Designing a minibinder for a Leptospira leucine-rich repeat protein

A phenylalanine on a loop, with other aromatic rings and a lysine nearby, marks the binding site on our target, a leucine-rich repeat protein from Leptospira. Its partner is a 70-residue minibinder. All structures and binding outcomes here are computed, and none has been measured.

The target sequence: MNFQSINIRLNKRLTILLILICFSCKLQAQSKETQTYRNLTEALQNPKDVRILNLNGSKLATLSKEIGKLQNLQVLNLGFNQLTTLPNEVGQLQNLQELNLKFNQLATLPKEIGQQQKLRKLNLYNNPIASEKIERIRKLLPKCIIYFE

The starting binder: DEEFFEELKSLSQSEAYDRLDEYYGKKYVGSEYSSSGGSFFSYMLSSLSEEYRKEYYKDVKRLQDYQQSQ

Here is the predicted structure of the unmutated complex.
Amino acid sequence: MNFQSINIRLNKRLTILLILICFSCKLQAQSKETQTYRNLTEALQNPKDVRILNLNGSKLATLSKEIGKLQNLQVLNLGFNQLTTLPNEVGQLQNLQELNLKFNQLATLPKEIGQQQKLRKLNLYNNPIASEKIERIRKLLPKCIIYFE
Amino acid sequence: DEEFFEELKSLSQSEAYDRLDEYYGKKYVGSEYSSSGGSFFSYMLSSLSEEYRKEYYKDVKRLQDYQQSQ
Repeated sequence: MNFQSINIRLNKRLTILLILICFSCKLQAQSKETQTYRNLTEALQNPKDVRILNLNGSKLATLSKEIGKLQNLQVLNLGFNQLTTLPNEVGQLQNLQELNLKFNQLATLPKEIGQQQKLRKLNLYNNPIASEKIERIRKLLPKCIIYFE
Repeated sequence: DEEFFEELKSLSQSEAYDRLDEYYGKKYVGSEYSSSGGSFFSYMLSSLSEEYRKEYYKDVKRLQDYQQSQ
């Protein structure tokens, strides 16, 4: 084997190895980021690690303003609670993609919900929100699919 | 189904709602249904039959009444 032939083989193997290492690191990072938190106090210990927070059925009458600290939050599940309002700080969740508010007592949402420009899915099923308020929310979030009844 | 409801009673409050969504998702969407992230089934609710929505709502209300009584 001459020097050029050996060097070409090493470059190809090194390229493949680097691709595999990068792919493995990407898969490992994705797995770490998909952890579902079910407790706001625990989530607030490492807020930038939190991607999914599930507070279904937690008997919440209000949501803490500290929710705004979860800057990397992508999925927020607040279904089956007793919420009558949301704090304006929900507008600080710049990476939020999915917000589930089904089965609450919400009559309106703060206008700051319009700051959620990455929000793709908003579930408002079984809340006492009037149709004209739903239409205002649609104007604030034109790219978001809104589920209501 | 009383056996399913007894299972729900054995779970923590938030887990019971996740299990209820999983049950109805698999029952009416199929075995490949996944409730990853806790809410996918609910996005499909408006596309389901009125009869199915009534069954789901009835079980949700029953679970809420049970948990409130605890």

That phenylalanine is target Phe103, and Tyr56, Tyr57 and Val60 of the binder's helix 4 gather around it. Helix 2 supplies salt bridges, from binder Asp18 to target Arg38 and from binder Asp21 to target Lys102. Each round makes its swaps in the baseline, the best binder so far, and is judged against it.

Round 1 puts tryptophan in place of Leu45, on helix 3, and the predicted effect on binding is favorable. Leucine rests on target Tyr125, whereas tryptophan also reaches target Tyr147. Its broad ring system probably covers this aromatic patch more fully. The swap enters the baseline.

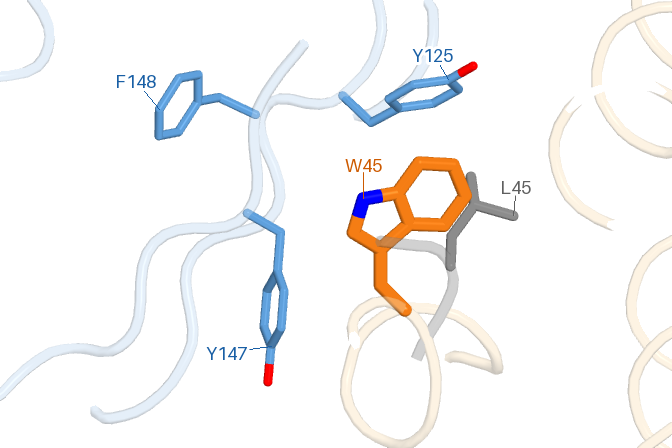
Tryptophan in place of Leu45 near target Tyr125 and Tyr147, with the old side chain gray, the new one orange and target residues blue. Each close-up shows one of several predicted models, with close polar atoms joined by dashes; only those that persist from model to model count as bonds in the text.

In round 2, with tryptophan in place of Phe41 and aspartate in place of Ser46, both on helix 3, modelled binding improves. Position 41 leaves target Lys102 for target Asn77, Glu98 and Asn100. Where serine had no lasting partner, aspartate forms a salt bridge with target Lys121 and a hydrogen bond to target Tyr147. Either swap could be responsible, and both are kept.

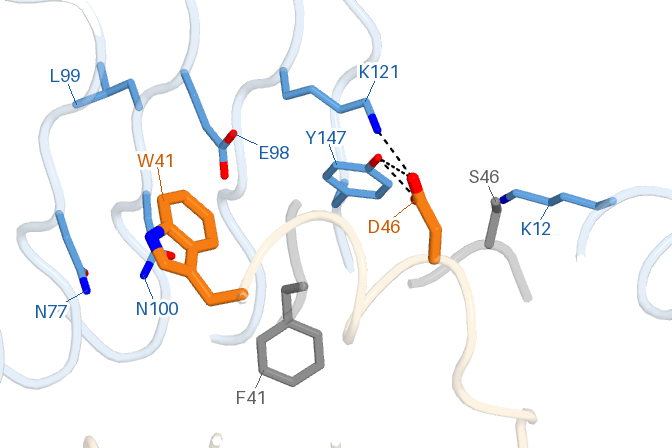
Tryptophan in place of Phe41 and aspartate in place of Ser46 near target Glu98, Asn100, Lys121 and Tyr147, with the old binder laid onto the new pose.

Round 3's variant, with tyrosine in place of Trp45 and valine in place of Tyr57, shows a loss in predicted affinity. The new tyrosine gives up target Tyr147, though it hydrogen-bonds to target Glu149, and the valine no longer reaches target Phe103. Reduced aromatic cover at either position may be the cost.

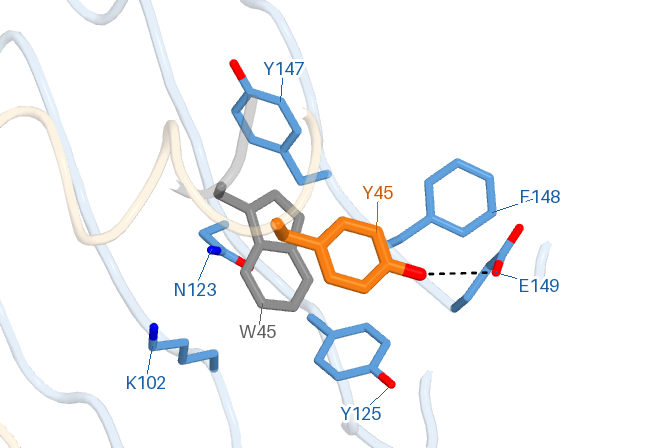
Tyrosine in place of Trp45, with target Tyr125, Tyr147 and Glu149.

Checked in silico in round 4, arginine in place of Gln13, on helix 2, looks like a large downgrade. Arginine keeps glutamine's hydrogen bond to the backbone of target Gly57 but brings a positive charge close to target Lys59. Repulsion may explain why the binder shifts and its Asp46 loses the salt bridge to target Lys121.

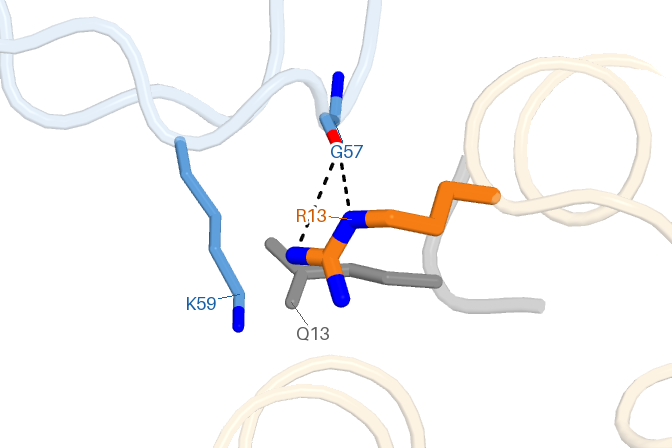
Arginine in place of Gln13, beside target Gly57 and Lys59.

In round 5, leucine in place of Gln67, on helix 4, shifts predicted binding favorably. Neither side chain holds a contact with the target, and the small packing changes elsewhere offer no clear explanation. Leucine favors helices, so the benefit may be indirect. It joins the baseline.

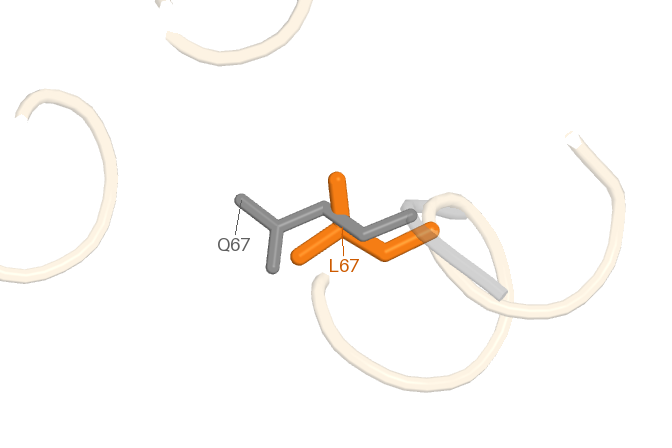
Leucine in place of Gln67, with no target residue close enough to draw.

In round 6, it seems that glycine in place of Ser39, in a loop, together with aspartate in place of Trp45, is unfavorable to computed binding. Glycine loses serine's faint contact with target Val75 and Glu98. Aspartate hydrogen-bonds to target Asn123 but leaves target Tyr125, and binder Trp41 also loses some packing. This round alone cannot divide the blame.

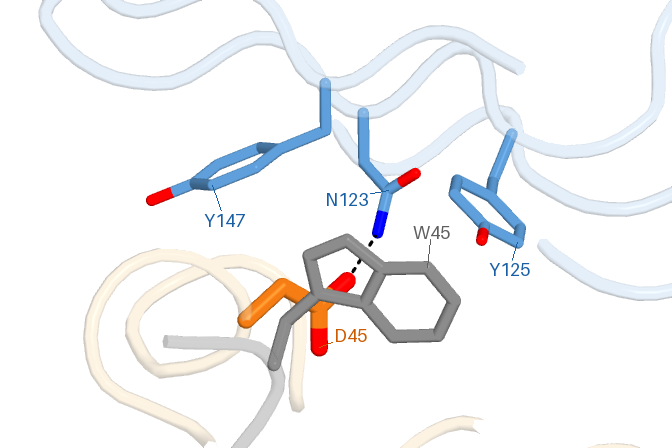
Aspartate in place of Trp45, with target Asn123, Tyr125 and Tyr147.

Round 7 puts glutamine in place of Tyr43 and alanine in place of Ser47, both on helix 3, and the predicted effect is favorable. Neither position steadily engages the target before or after, so contacts do not explain the gain. The pair may stabilize the helix that presents the binder's tryptophans. Both swaps are carried forward.

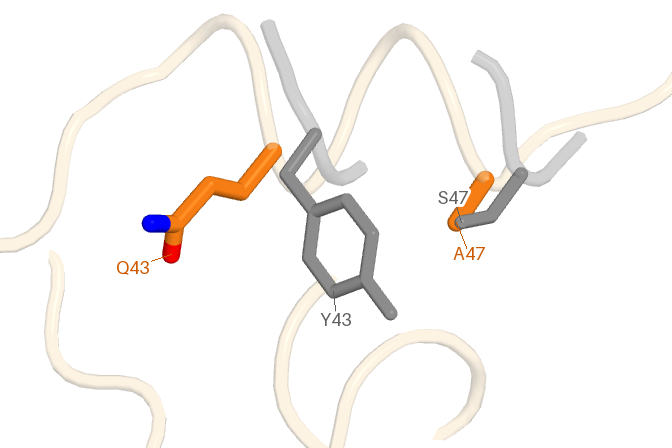
Glutamine in place of Tyr43 and alanine in place of Ser47, with no target residue in range.

In round 8, with glycine in place of Ser36, modelled binding is about unchanged. Either residue in this binder loop only grazes target Thr36 and Arg38, so the serine hydroxyl appears to contribute little. The baseline keeps serine.

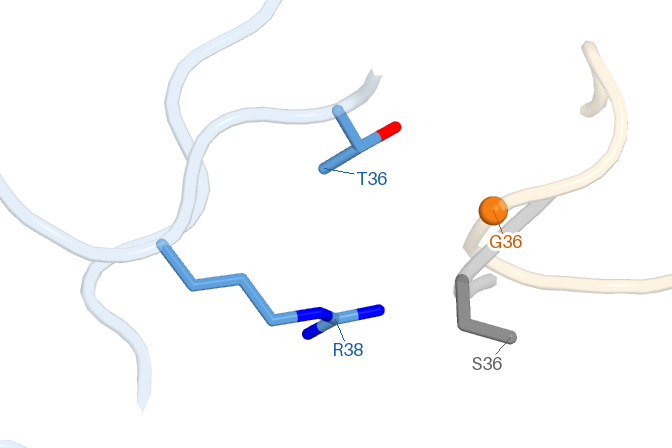
Glycine in place of Ser36, near target Thr36 and Arg38.

Round 9's variant, with aspartate in place of Gln13, shows a large loss in predicted affinity. Glutamine hydrogen-bonds to target Gly57 and lies against target Lys59, but the variant cannot be placed reliably, so its contacts are unknown. An acid beside a lysine sounds attractive, yet both charges have now fared badly here, which suggests a preference for the neutral amide.

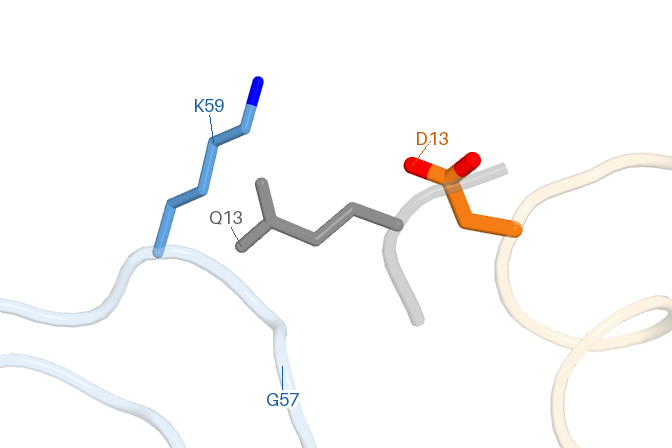
Aspartate in place of Gln13, laid onto the earlier design's pose beside target Gly57 and Lys59.

Checked computationally in round 10, aspartate in place of Ser42, on helix 3, looks like a downgrade. Serine hydrogen-bonds to target Glu98, whereas aspartate confronts it with a like charge. Contact with target Lys121 persists but apparently does not compensate.

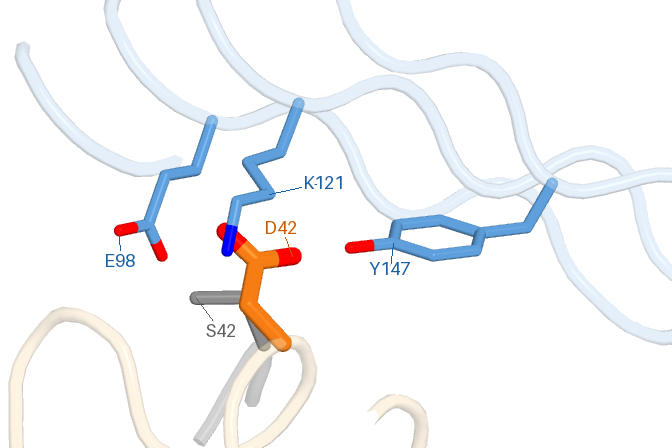
Aspartate in place of Ser42, with target Glu98, Lys121 and Tyr147.

In round 11, tyrosine in place of Phe40, in a loop, leaves predicted binding about where it was. Both rings lie against target Val75 and Glu98, so the added hydroxyl seems to offer nothing. Phenylalanine stays.

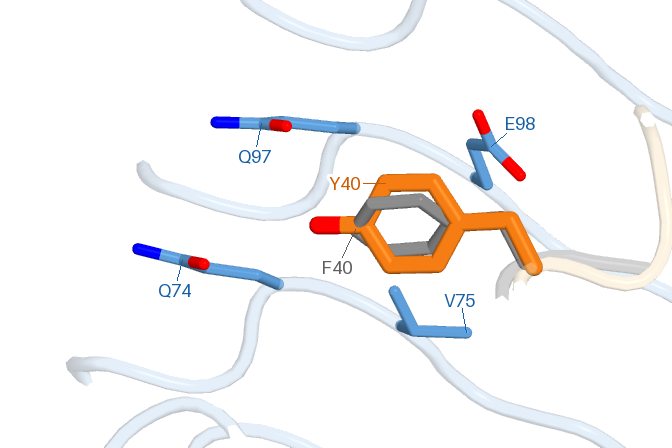
Tyrosine in place of Phe40, near target Val75 and Glu98.

In round 12, it seems that glutamate in place of Asp18, with lysine in place of Arg53 on helix 4, is unfavorable to modelled binding. The longer acid keeps the salt bridge to target Arg38 but loses the hydrogen bonds to target Asn54 and Asn56. Arginine brushes target Tyr125 and Tyr147, and lysine only the former. A poorer fit at position 18 is plausible, but neither swap is isolated.

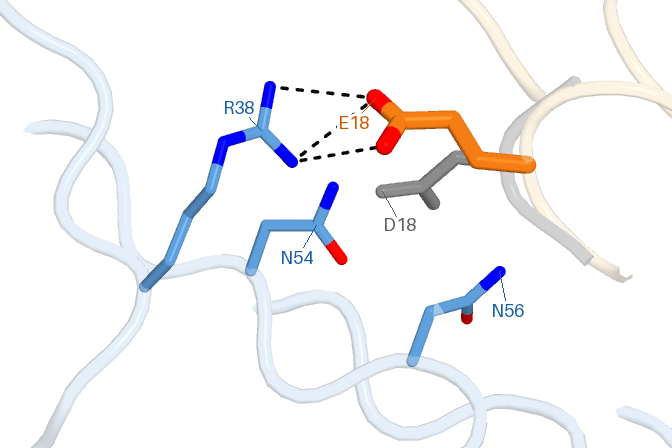
Glutamate in place of Asp18, with target Arg38, Asn54 and Asn56.

Round 13 puts histidine in place of Asp18, and the predicted effect is roughly neutral. The salt bridge and hydrogen bonds give way to ring packing against the same target residues, Arg38, Asn54 and Asn56. New hydrogen bonds from binder Ser14, Asp21 and Ser35 may help compensate. Aspartate's polar contacts thus look replaceable, although it remains in the baseline.

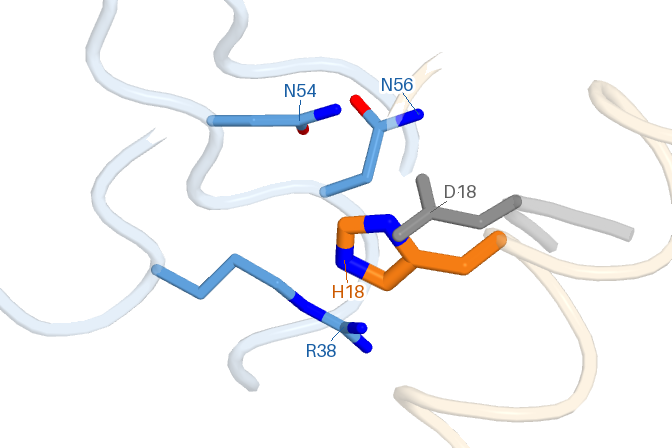
Histidine in place of Asp18, with target Arg38, Asn54 and Asn56.

In round 14, with glutamate in place of Trp45, computed binding is greatly reduced. The baseline's tryptophan spans target Lys102, Asn123, Tyr125 and Tyr147. Glutamate still touches the tyrosines and forms a salt bridge with the lysine, but binder Tyr56 stops packing against target Lys102 and Phe103. A new charge pair is apparently a poor exchange for the large ring.

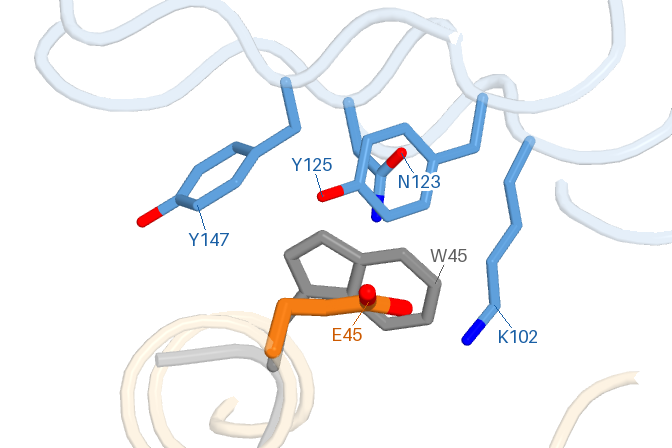
Glutamate in place of Trp45, among target Lys102, Asn123, Tyr125 and Tyr147.

Round 15's variant, with leucine in place of Trp45, shows a steep loss in predicted affinity. The restored starting residue holds none of tryptophan's contacts, and binder Tyr56 again loses its packing. Hydrophobic character alone seems insufficient without tryptophan's reach and flat face.

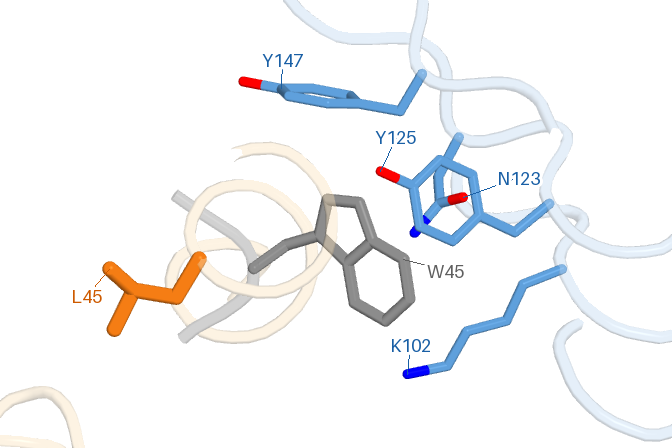
Leucine in place of Trp45, with target Lys102, Asn123, Tyr125 and Tyr147.

Checked in silico in round 16, leucine in place of Asp21 plus methionine in place of Ser42 looks like a severe downgrade. No trustworthy bound arrangement emerges. These nonpolar side chains cannot reproduce aspartate's salt bridge to target Lys102 or serine's hydrogen bond to target Glu98, and either loss could matter.

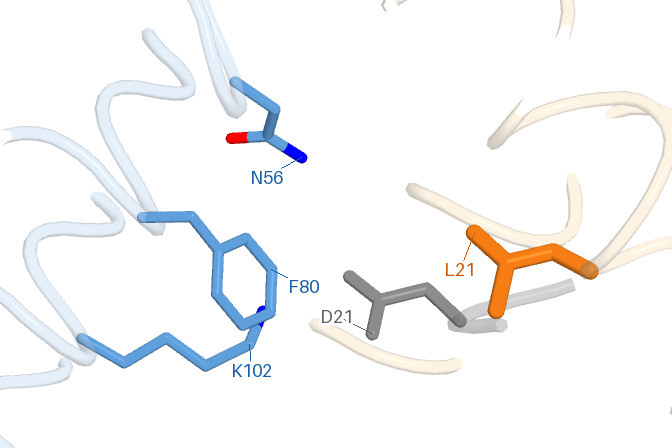
Leucine in place of Asp21, laid onto the earlier design's pose near target Asn56, Phe80 and Lys102.

In round 17, tryptophan in place of Tyr17 on helix 2, with histidine in place of Tyr57, shifts predicted binding sharply for the worse. Position 17 still lies against target Gly57 and Phe80. Histidine retains packing with target Phe103 and Tyr125 and gains hydrogen bonds to target Tyr125 and Asn126. These contacts explain neither the drop nor which swap causes it.

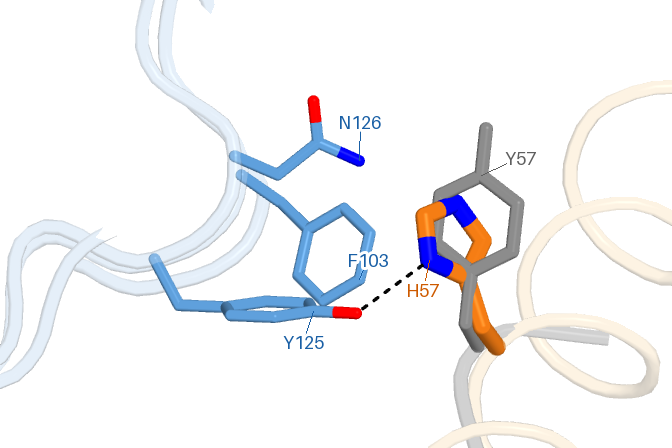
Histidine in place of Tyr57, with target Phe103, Tyr125 and Asn126.

In round 18, it seems that aspartate in place of Trp45, now on its own, is unfavorable to modelled binding. It hydrogen-bonds to target Asn123 and touches target Tyr147, but lets go of target Lys102 and Tyr125. Losing the broad ring is again the likely cost, though the contacts do not show why aspartate suffers less than glutamate.

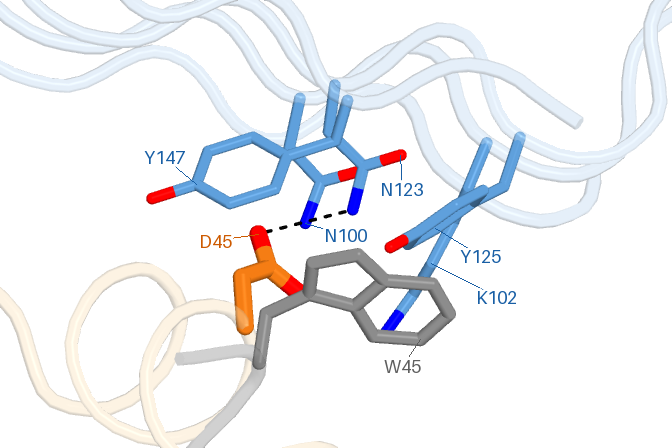
Aspartate in place of Trp45, among target Lys102, Asn123, Tyr125 and Tyr147.

Round 19 puts phenylalanine in place of Tyr17 and serine in place of Trp45, and the predicted effect is strongly detrimental. Phenylalanine preserves the packing with target Gly57 and Phe80, but the small serine finds no stable partner. The binder shifts, breaking the polar links from its Ser42 and Asp46 to the target. Earlier rounds make position 45 the likelier cause, without clearing position 17.

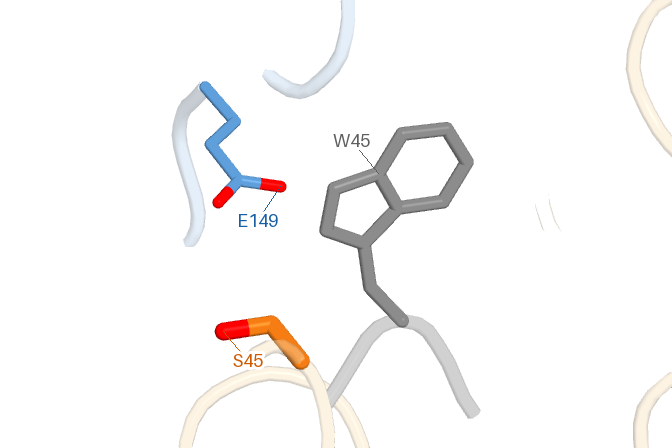
Serine in place of Trp45, with target Glu149 and the old binder laid onto the new pose.

The best design overall is the baseline set in round 7, which is predicted to bind far better than the start. It carries Trp41, Gln43, Trp45, Asp46, Ala47 and Leu67.

Its sequence: DEEFFEELKSLSQSEAYDRLDEYYGKKYVGSEYSSSGGSFWSQMWDALSEEYRKEYYKDVKRLQDYLQSQ

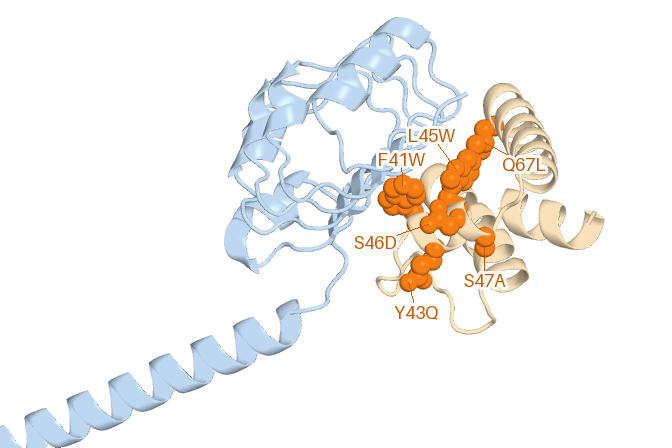
The whole final complex, with the target pale blue, the binder pale orange and side chains that differ from the start as orange spheres.

What does this target want? The predictions favor broad aromatic cover bordered by well-matched polar groups. The clearest case is tryptophan at binder position 45, over target Tyr125 and Tyr147. Beside it they favor Trp41 across the target's strands and Asp46 facing target Lys121, which are supported only as a pair, and a small hydrogen-bond donor, Ser42, facing target Glu98. Away from the interface, they favor helix-friendly residues at position 67 and, jointly, at 43 and 47.

On helix 2, the favored binder keeps neutral Gln13 by target Gly57, Tyr17 on target Phe80 and Asp21 opposite target Lys102, although the latter two were changed only alongside other swaps. Its Tyr56, Tyr57 and Val60 give target Phe103 aromatic and nonpolar company. There is latitude for aspartate or histidine at binder position 18, serine or glycine at 36, and phenylalanine or tyrosine at 40. The predictions argue against a smaller side chain at 45, a charge of either sign at 13, an acid at 42, and making 21 and 42 nonpolar together.